Nanobody design against a DUF317 domain-containing protein

The target is a DUF317 domain-containing protein from Streptacidiphilus.

Target sequence: MLTDHEATAVLDLITRRGWAVVATPDGNVHGTSPDGRIYLAWLPEDPSAWSRGIIWDLHVRPEHGPGWRQEFGPDTPSTAVAAFLAALLAPVA

Starting nanobody, numbered sequentially along the chain: QVQLVESGGGLVQAEGSLRLSCLVSGDTFSSLRLGWYRQAPGKQREFVARISRRGFTDYADSVRGRFTISKDNSKKTLYLQMGSLQPEDTAVYYCRLLSNNGYWGQGTQVTVSS

In silico complex, binder last:
């Protein structure tokens, strides 16, 4: 499950950043950033996600402004998802 | 090492049916997430159907309700049952591992005549 190479780039990133990470028995993974403002799910075995063609679900509650979400499908490389997330987490200059 | 071998393609008349098979070599078939893709002449390869490890399925809108993806773990085989075939379904059909850079089969030609 946590050794599944399909998600390794993303899961390694959030682990290094100290996120709270839960792997469920069904094979899905959920992460929450330390400040609680970002939620990320990897949903390779979720029937609703599969029927919608998604595998990654990202919810963001910024300190200022409206919340937003981003979804990615199984054809999106996990390294591209990791790059997206890394850019989101980068300090503002 | 995983190898994918497609078969079952051929010539079929419109409104006909065809079943494609993909034999998957390797020890881990039941743990794989697998899919079917197709490429028509002059077009980019496109998604057709995919199946999760636990058997959840998804389909391209253009084939939903007409095609069924399934697998048989004991035979290490992925299937695509194609019904109500139309000329626009004419393509080379590929079996694929759903991973970062998953392996593709060599493809099997499906030709639908009107």
């Amino acid at each position: 499950m946590l050794t599944d190479h399909e998600a390794t780039a993303v899961l390694d990133l959030i682990t290094r950043r100290g996120w709270a990470v839960v792997a469920t028995p069904d094979g899905n993974v959920h992460g929450t950033s330390p400040d609680g403002r970002i939620y990320l799910a990897w949903l390779p075995e979720d029937p609703s996600a599969w029927s919608r063609g998604i595998i990654w679900d990202l919810h963001v509650r910024p300190e200022h402004g409206p919340g937003w979400r981003q979804e990615f499908g199984p054809d999106t490389p996990s390294t591209a998802v990791a790059a997206f997330l890394a850019a989101l987490l980068a300090p503002v200059a | 090492q995983v190898q994918l071998v497609e078969s079952g393609g051929g010539l079929v008349q419109a409104e006909g049916s065809l079943r494609l098979s993909c034999l998957v070599s390797g020890d881990t078939f039941s743990s794989l997430r697998l899919g079917w893709y197709r490429q028509a002449p002059g077009k980019q390869r496109e998604f057709v159907a995919r199946i999760s490890r636990r058997g959840f399925t998804d389909y391209a809108d253009s084939v939903r309700g007409r095609f069924t993806i399934s697998k048989d773990n004991s035979k290490k085989t992925l299937y695509l049952q194609m019904g109500s075939l139309q000329p626009e379904d004419t393509a080379v059909y590929y079996c694929r591992l759903l991973s970062n850079n998953g392996y593709w089969g060599q493809g099997t030609q499906v030709t639908v005549s009107s």

All structures and binding outcomes here are predicted from models of the complex, and none is measured.

When you put R53H into the binder, predicted affinity for the target falls sharply. R53, in CDR2, lies against the target's E45, forming a salt bridge and a backbone hydrogen bond with it. The variant cannot be placed reliably on the target. Histidine is shorter and mostly uncharged, which probably makes it a poor partner for this glutamate.

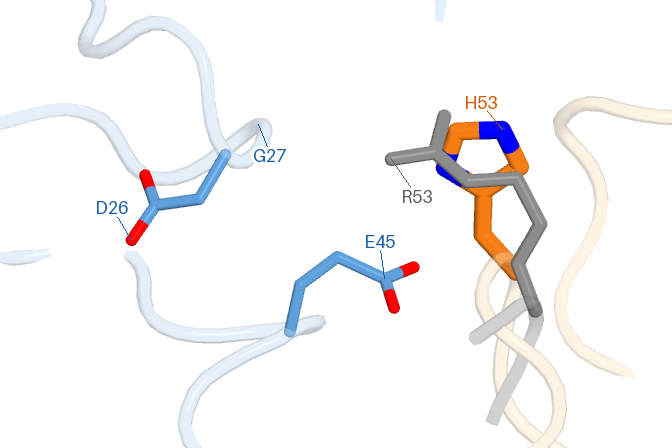
R53H near the target's D26, G27 and E45, with the old side chain gray, the new one orange and target residues blue. The close-ups each come from a single predicted structure, whose polar contacts are dashed; a bond that most other predictions lack is treated as absent in the text.

If we introduce R96Y, we see looser predicted binding. R96, in CDR3, forms a salt bridge with the target's D75. Tyrosine can donate a hydrogen bond but cannot offset an aspartate's charge, a likely reason for the loss, although the variant's position on the target is uncertain.

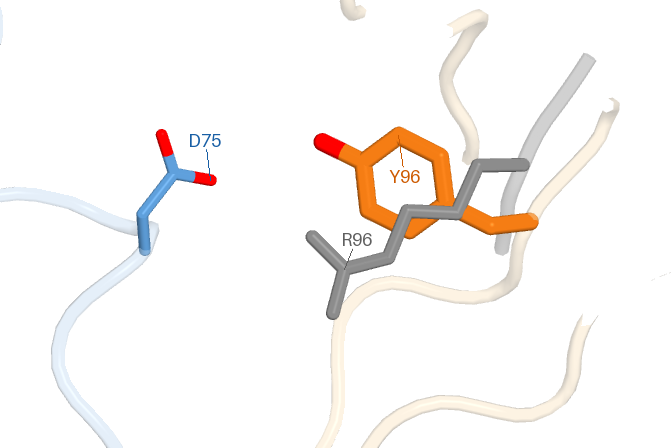
R96Y with the target's D75.

With R53S/R54A, the computed affinity of the binder falls steeply. These CDR2 arginines rest against the target's E45 and hydrogen-bond to it through the backbone. The variant, which yields no dependable model of the complex, gives up their length and positive charge beside an acidic residue. The loss cannot be divided between the changes.

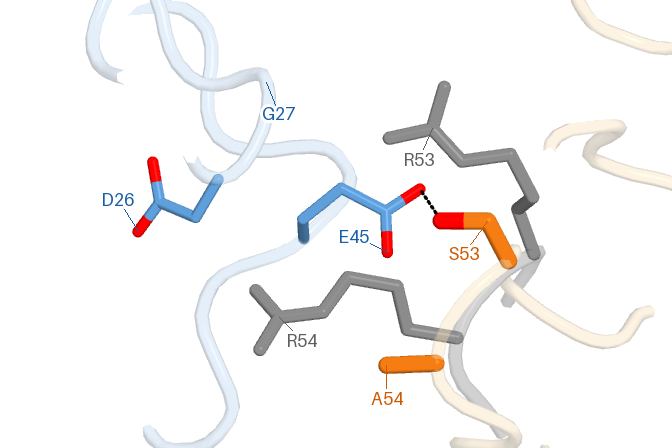
R53S/R54A near the target's D26, G27 and E45.

In simulations of the complex, the T57N variant is predicted to bind less favorably than the starting design. T57, in CDR2, only grazes the target's W50, and the variant does not settle into a clear binding position. So faint a contact does not explain the result.

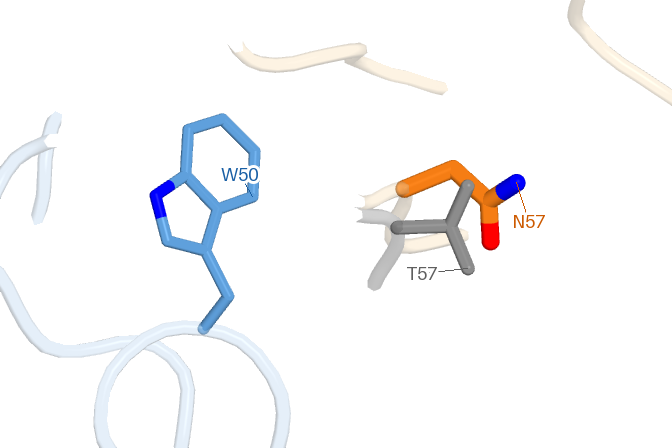
T57N beside the target's W50.

With R33G in place, predicted binding falls a long way. R33, in CDR1, sits against the target's E6 and P44 and forms salt bridges with E6 and E45. Glycine has no side chain to supply charge or contact surface, and it may also loosen the loop. The variant's placement is unresolved.

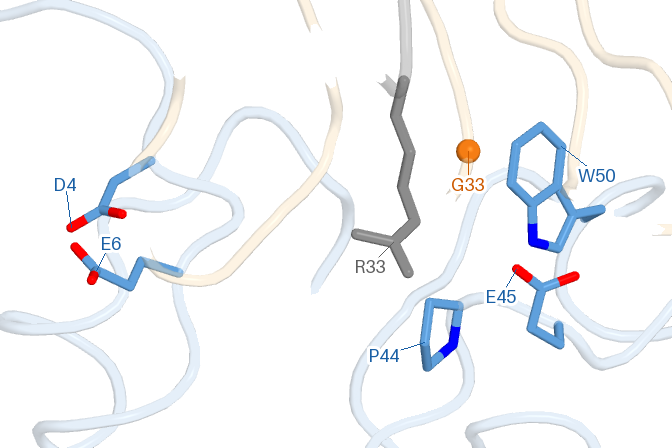
R33G among the target's D4, E6, P44, E45 and W50.

When you put F56P into the binder, modeled affinity drops heavily. The ring of F56, in CDR2, covers the target's E45, D46, P47 and W50. Proline offers much less surface and restricts the backbone, either of which could explain why no convincing complex emerges.

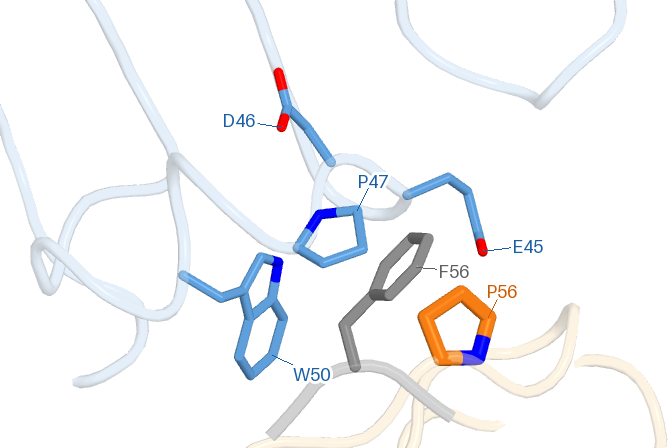
F56P with the target's E45, D46, P47 and W50.

If we introduce R53K/G102R, we see tighter predicted binding, and this variant replaces the starting sequence as the best design so far. K53 keeps arginine's backbone hydrogen bond and close contact with the target's E45, though not the salt bridge. Position 102, in CDR3, has no lasting target contact before or after. The binder's F56 gains a backbone hydrogen bond with the target's W50, while its R33 stops nestling against E6 and its N100 loses hydrogen bonds to the target's S78. These contacts do not clearly explain the gain, and neither change can take the credit alone.

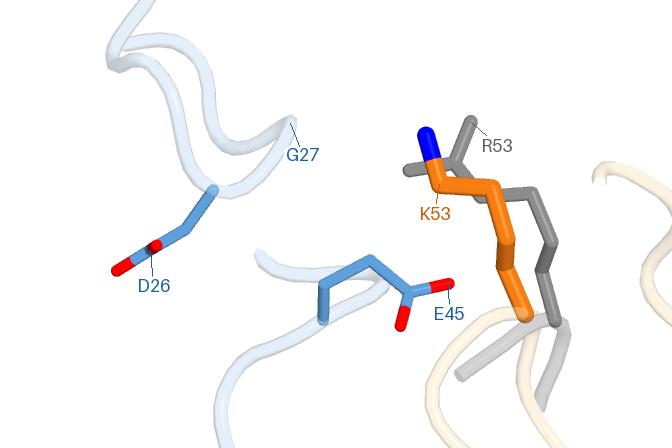
R53K near the target's D26, G27 and E45.

With I51W, predicted affinity falls far below that of the best design so far. I51, at the base of CDR2, only brushes the target's W50, and the variant has no trustworthy bound position. This side chain usually points into the nanobody core, so a bulky tryptophan may distort the loop's support.

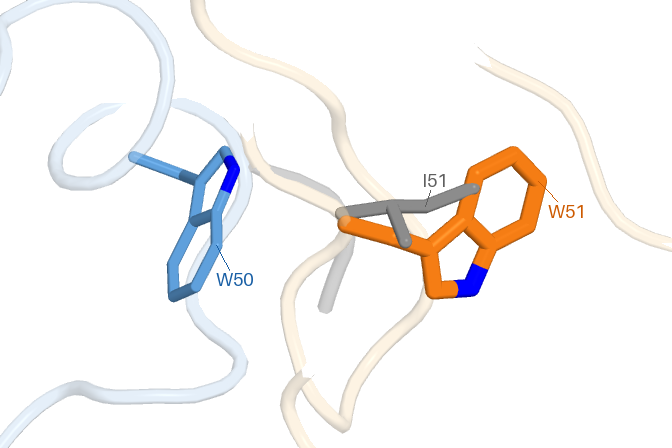
I51W near the target's W50, with the variant laid onto the earlier design's pose.

In simulations, the S52H variant is predicted to bind much less favorably than the best design so far. S52, in CDR2, hydrogen-bonds to the target's E45 and lies against W50. The variant cannot be docked with any certainty. A rigid imidazole ring may be too large for the space between those target residues.

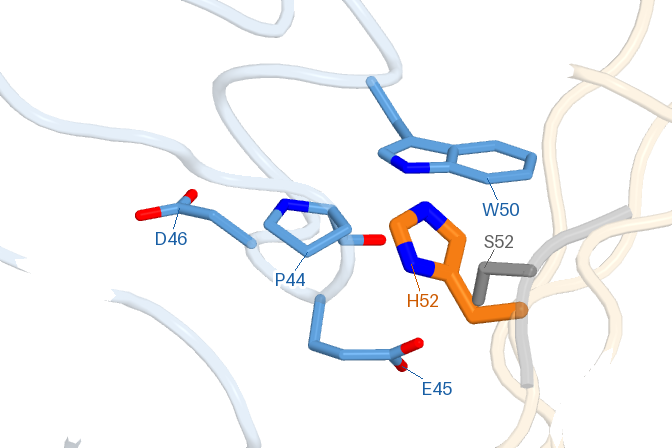
S52H among the target's P44, E45, D46 and W50.

With R54S in place, computed binding falls. In the best design so far, R54 forms a salt bridge with the target's D26 as well as leaning on E45. Serine keeps the backbone hydrogen bond to E45 and adds a further hydrogen bond there, but loses the salt bridge and the snug contact. The binder's R33 also loses its salt bridge with E45, and F56 its backbone bond with the target's W50. A small polar group apparently cannot replace arginine's reach and charge.

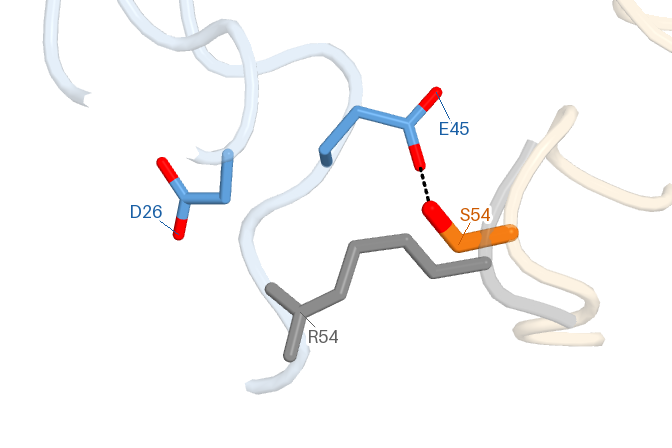
R54S with the target's D26 and E45.

When you put S99N into the binder, predicted affinity rises sharply, and the change is carried forward with R53K/G102R. S99, in CDR3, simply rests against the target's E6. N99 lies against the target's D4 and hydrogen-bonds to it, while its backbone pairs with the backbone of H5 and E6. The binder's N101 gains close contact and a backbone hydrogen bond with E6, and R33 trades its salt bridges with E6 and E45 for one with D4. Asparagine appears to help align CDR3 along the target's N-terminal stretch.

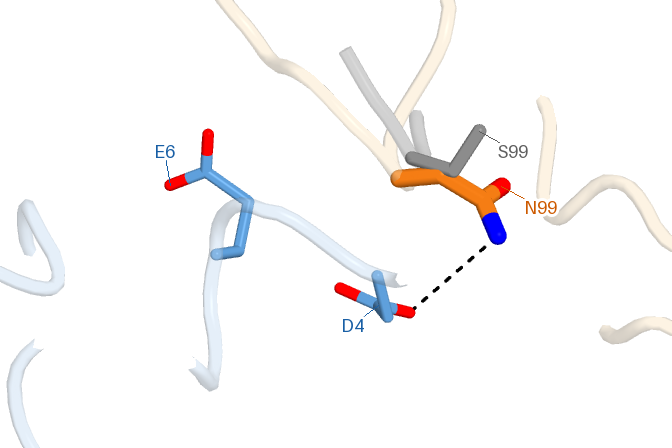
S99N with the target's D4 and E6.

If we introduce N100D, we see looser modeled binding. N100, in CDR3, now sits against the target's H5. Aspartate has nearly the same shape and keeps that contact, but brings a negative charge close to the target's E6. The salt bridge from the binder's R96 to the target's D75 also disappears. Charge repulsion is the likely cause.

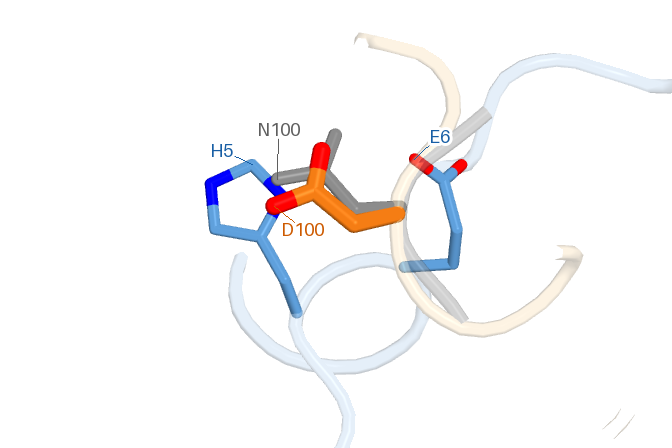
N100D beside the target's H5 and E6.

With N101L, the predicted affinity of the binder falls greatly. N101, in CDR3, lies against the target's E6 and hydrogen-bonds to it, partly through the backbone. Leucine, whose side chain cannot hydrogen-bond, meets the target's P77 instead, and the binder shifts. Its N99 leaves the target's D4 and rests on E6, and its R50 loses a salt bridge with the target's D75. The amide at 101 seems to help hold the loop in register.

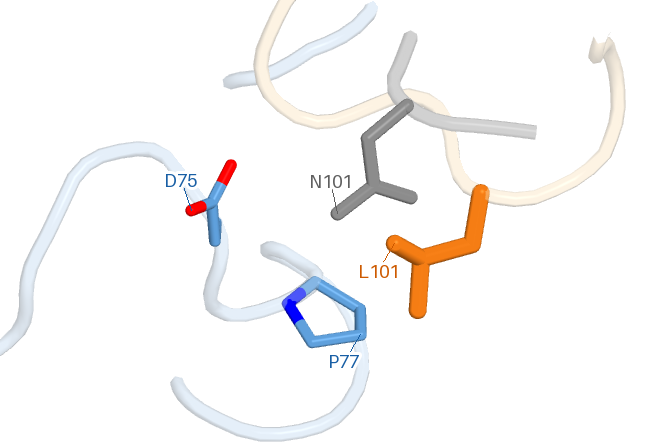
N101L near the target's D75 and P77, with the old binder laid onto the new pose.

In simulations, the K53Q/N99Y variant is expected to bind far less favorably than the best design so far. Q53 keeps only the backbone hydrogen bond to the target's E45. Y99 lies against the target's E6, I55 and P74, giving up asparagine's hold on D4 and its backbone pairing with H5 and E6. The binder's R33 regains a salt bridge with E45, but its Y37 and R50 loosen their hold on the target's D75, and N100 leaves H5. The lost polar network is a plausible cause, though neither change is tested alone.

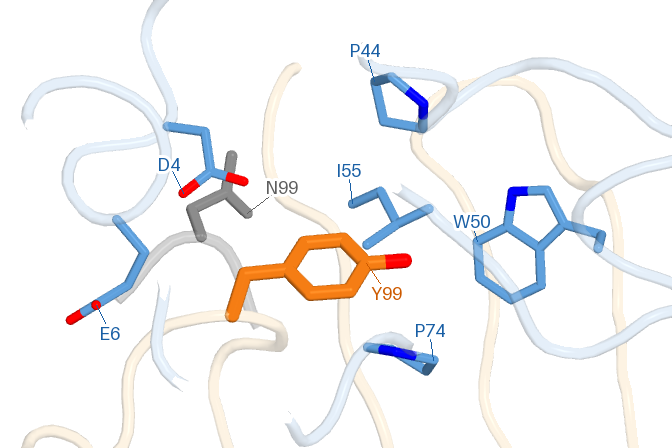
N99Y among the target's D4, E6, P44, W50, I55 and P74, with the old binder laid onto the new pose.

With I51T in place, predicted binding falls markedly. Threonine skims the target's W50 just as isoleucine does, so the contacts offer no explanation. Since a smaller, polar residue and the larger tryptophan both fare badly, isoleucine may be needed to support CDR2 from within.

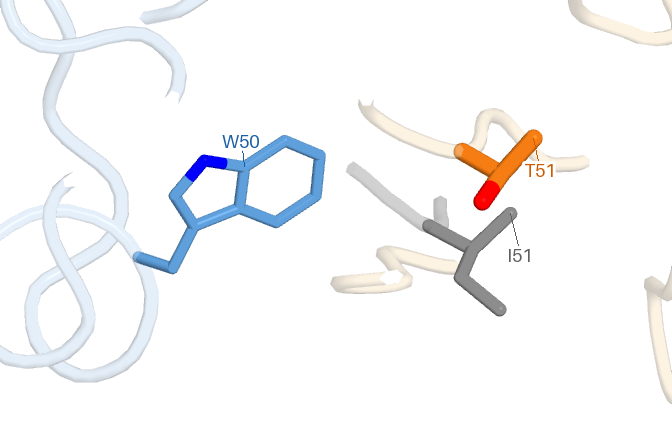
I51T near the target's W50.

When you put T57N/R96T into the binder, computed affinity drops a long way, and the bound arrangement becomes uncertain. T57 has only a glancing contact with the target's W50, while replacing R96 removes the charge that pairs with the target's D75. Changes at each position were unfavorable in the starting design, so both may contribute here.

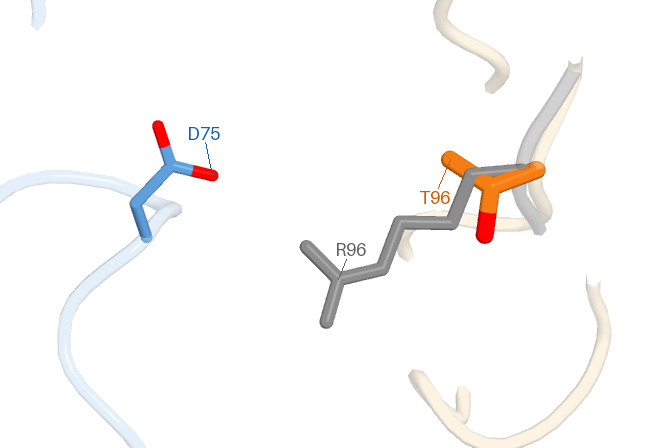
R96T near the target's D75, with the variant laid onto the earlier design's pose.

If we introduce F56I, we see much looser predicted binding. Isoleucine touches the same target residues as phenylalanine: E45, D46, P47 and W50. The visible losses are in CDR3, where N99 gives up its backbone pairing with the target's H5, N100 its contact with H5, and N101 its backbone bond with E6. A flat aromatic ring against proline and tryptophan may seat the whole binder in a way that a branched side chain cannot.

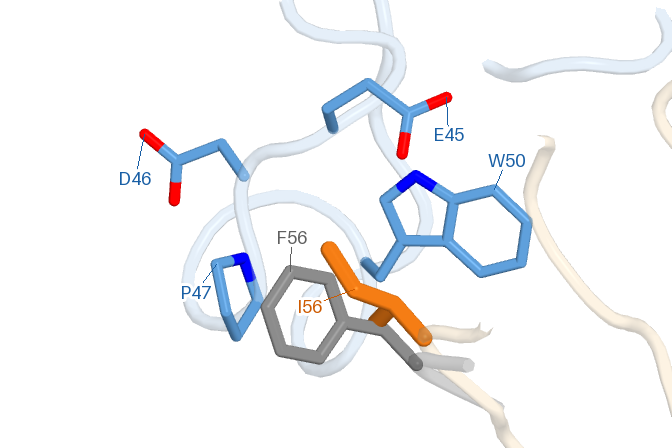
F56I with the target's E45, D46, P47 and W50.

With S52N, the modeled affinity of the binder rises, and the change is kept. N52 preserves serine's hydrogen bond to the target's E45 and its contact with W50. It also fits against E45 and hydrogen-bonds to the backbone of the target's P44, while the binder's F56 loses touch with the target's D46. The amide seems to add useful reach without the bulk of histidine's ring.

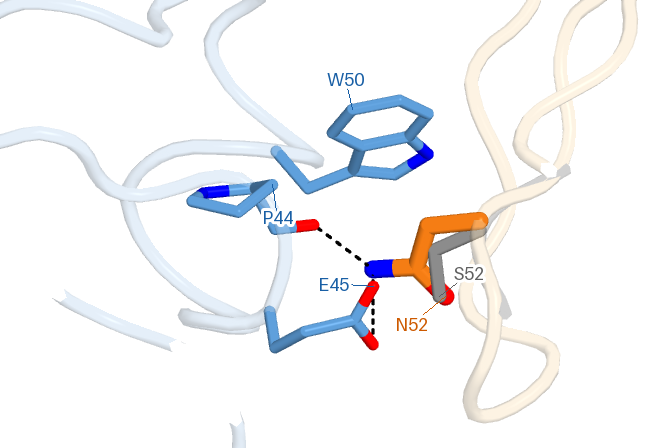
S52N with the target's P44, E45 and W50.

The best design overall carries S52N/R53K/S99N/G102R. It is predicted to bind far better than the starting nanobody, and its interface is modeled with confidence.

Final sequence: QVQLVESGGGLVQAEGSLRLSCLVSGDTFSSLRLGWYRQAPGKQREFVARINKRGFTDYADSVRGRFTISKDNSKKTLYLQMGSLQPEDTAVYYCRLLNNNRYWGQGTQVTVSS

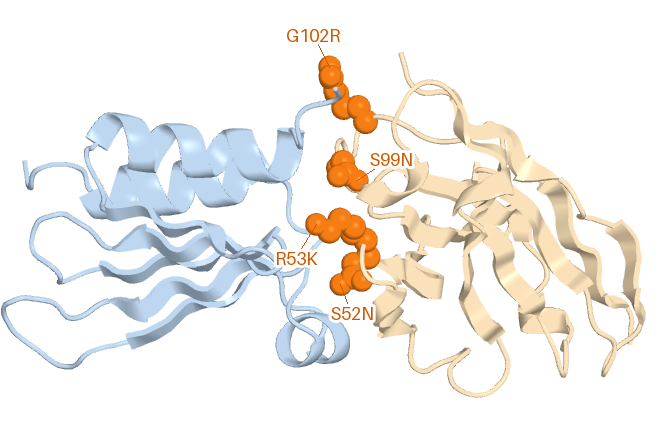
The whole final complex, with the target pale blue, the binder pale orange and side chains that differ from the start as orange spheres.

The predictions favor a binder that meets this target's acidic surface with positive charges and hydrogen-bonding amides. The binder's R33 pairs with the target's D4 and lies against W42, P44 and W50. Its R54 pairs with D26, and its R50 and R96 with D75, supported by a hydrogen bond from the framework residue Y37. Around the target's E45, the models favor asparagine at binder position 52 and a long, basic side chain at 53. The target's P47 and W50 are best covered by the aromatic F56, with the binder's R50 and D58 also bordering W50. Along the target's D4, H5 and E6, asparagines at 99, 100 and 101 are preferred, combining side-chain contacts with backbone hydrogen bonds.

The predictions disfavor removing the arginines at 33, 54 and 96, adding negative charge near the target's E6, putting histidine at 52 or 53, and replacing F56 with proline or isoleucine. Leucine at 101 also fares poorly, as does tyrosine at 99 when combined with K53Q. They favor leaving I51 and T57 as they are, even though these residues hardly reach the target.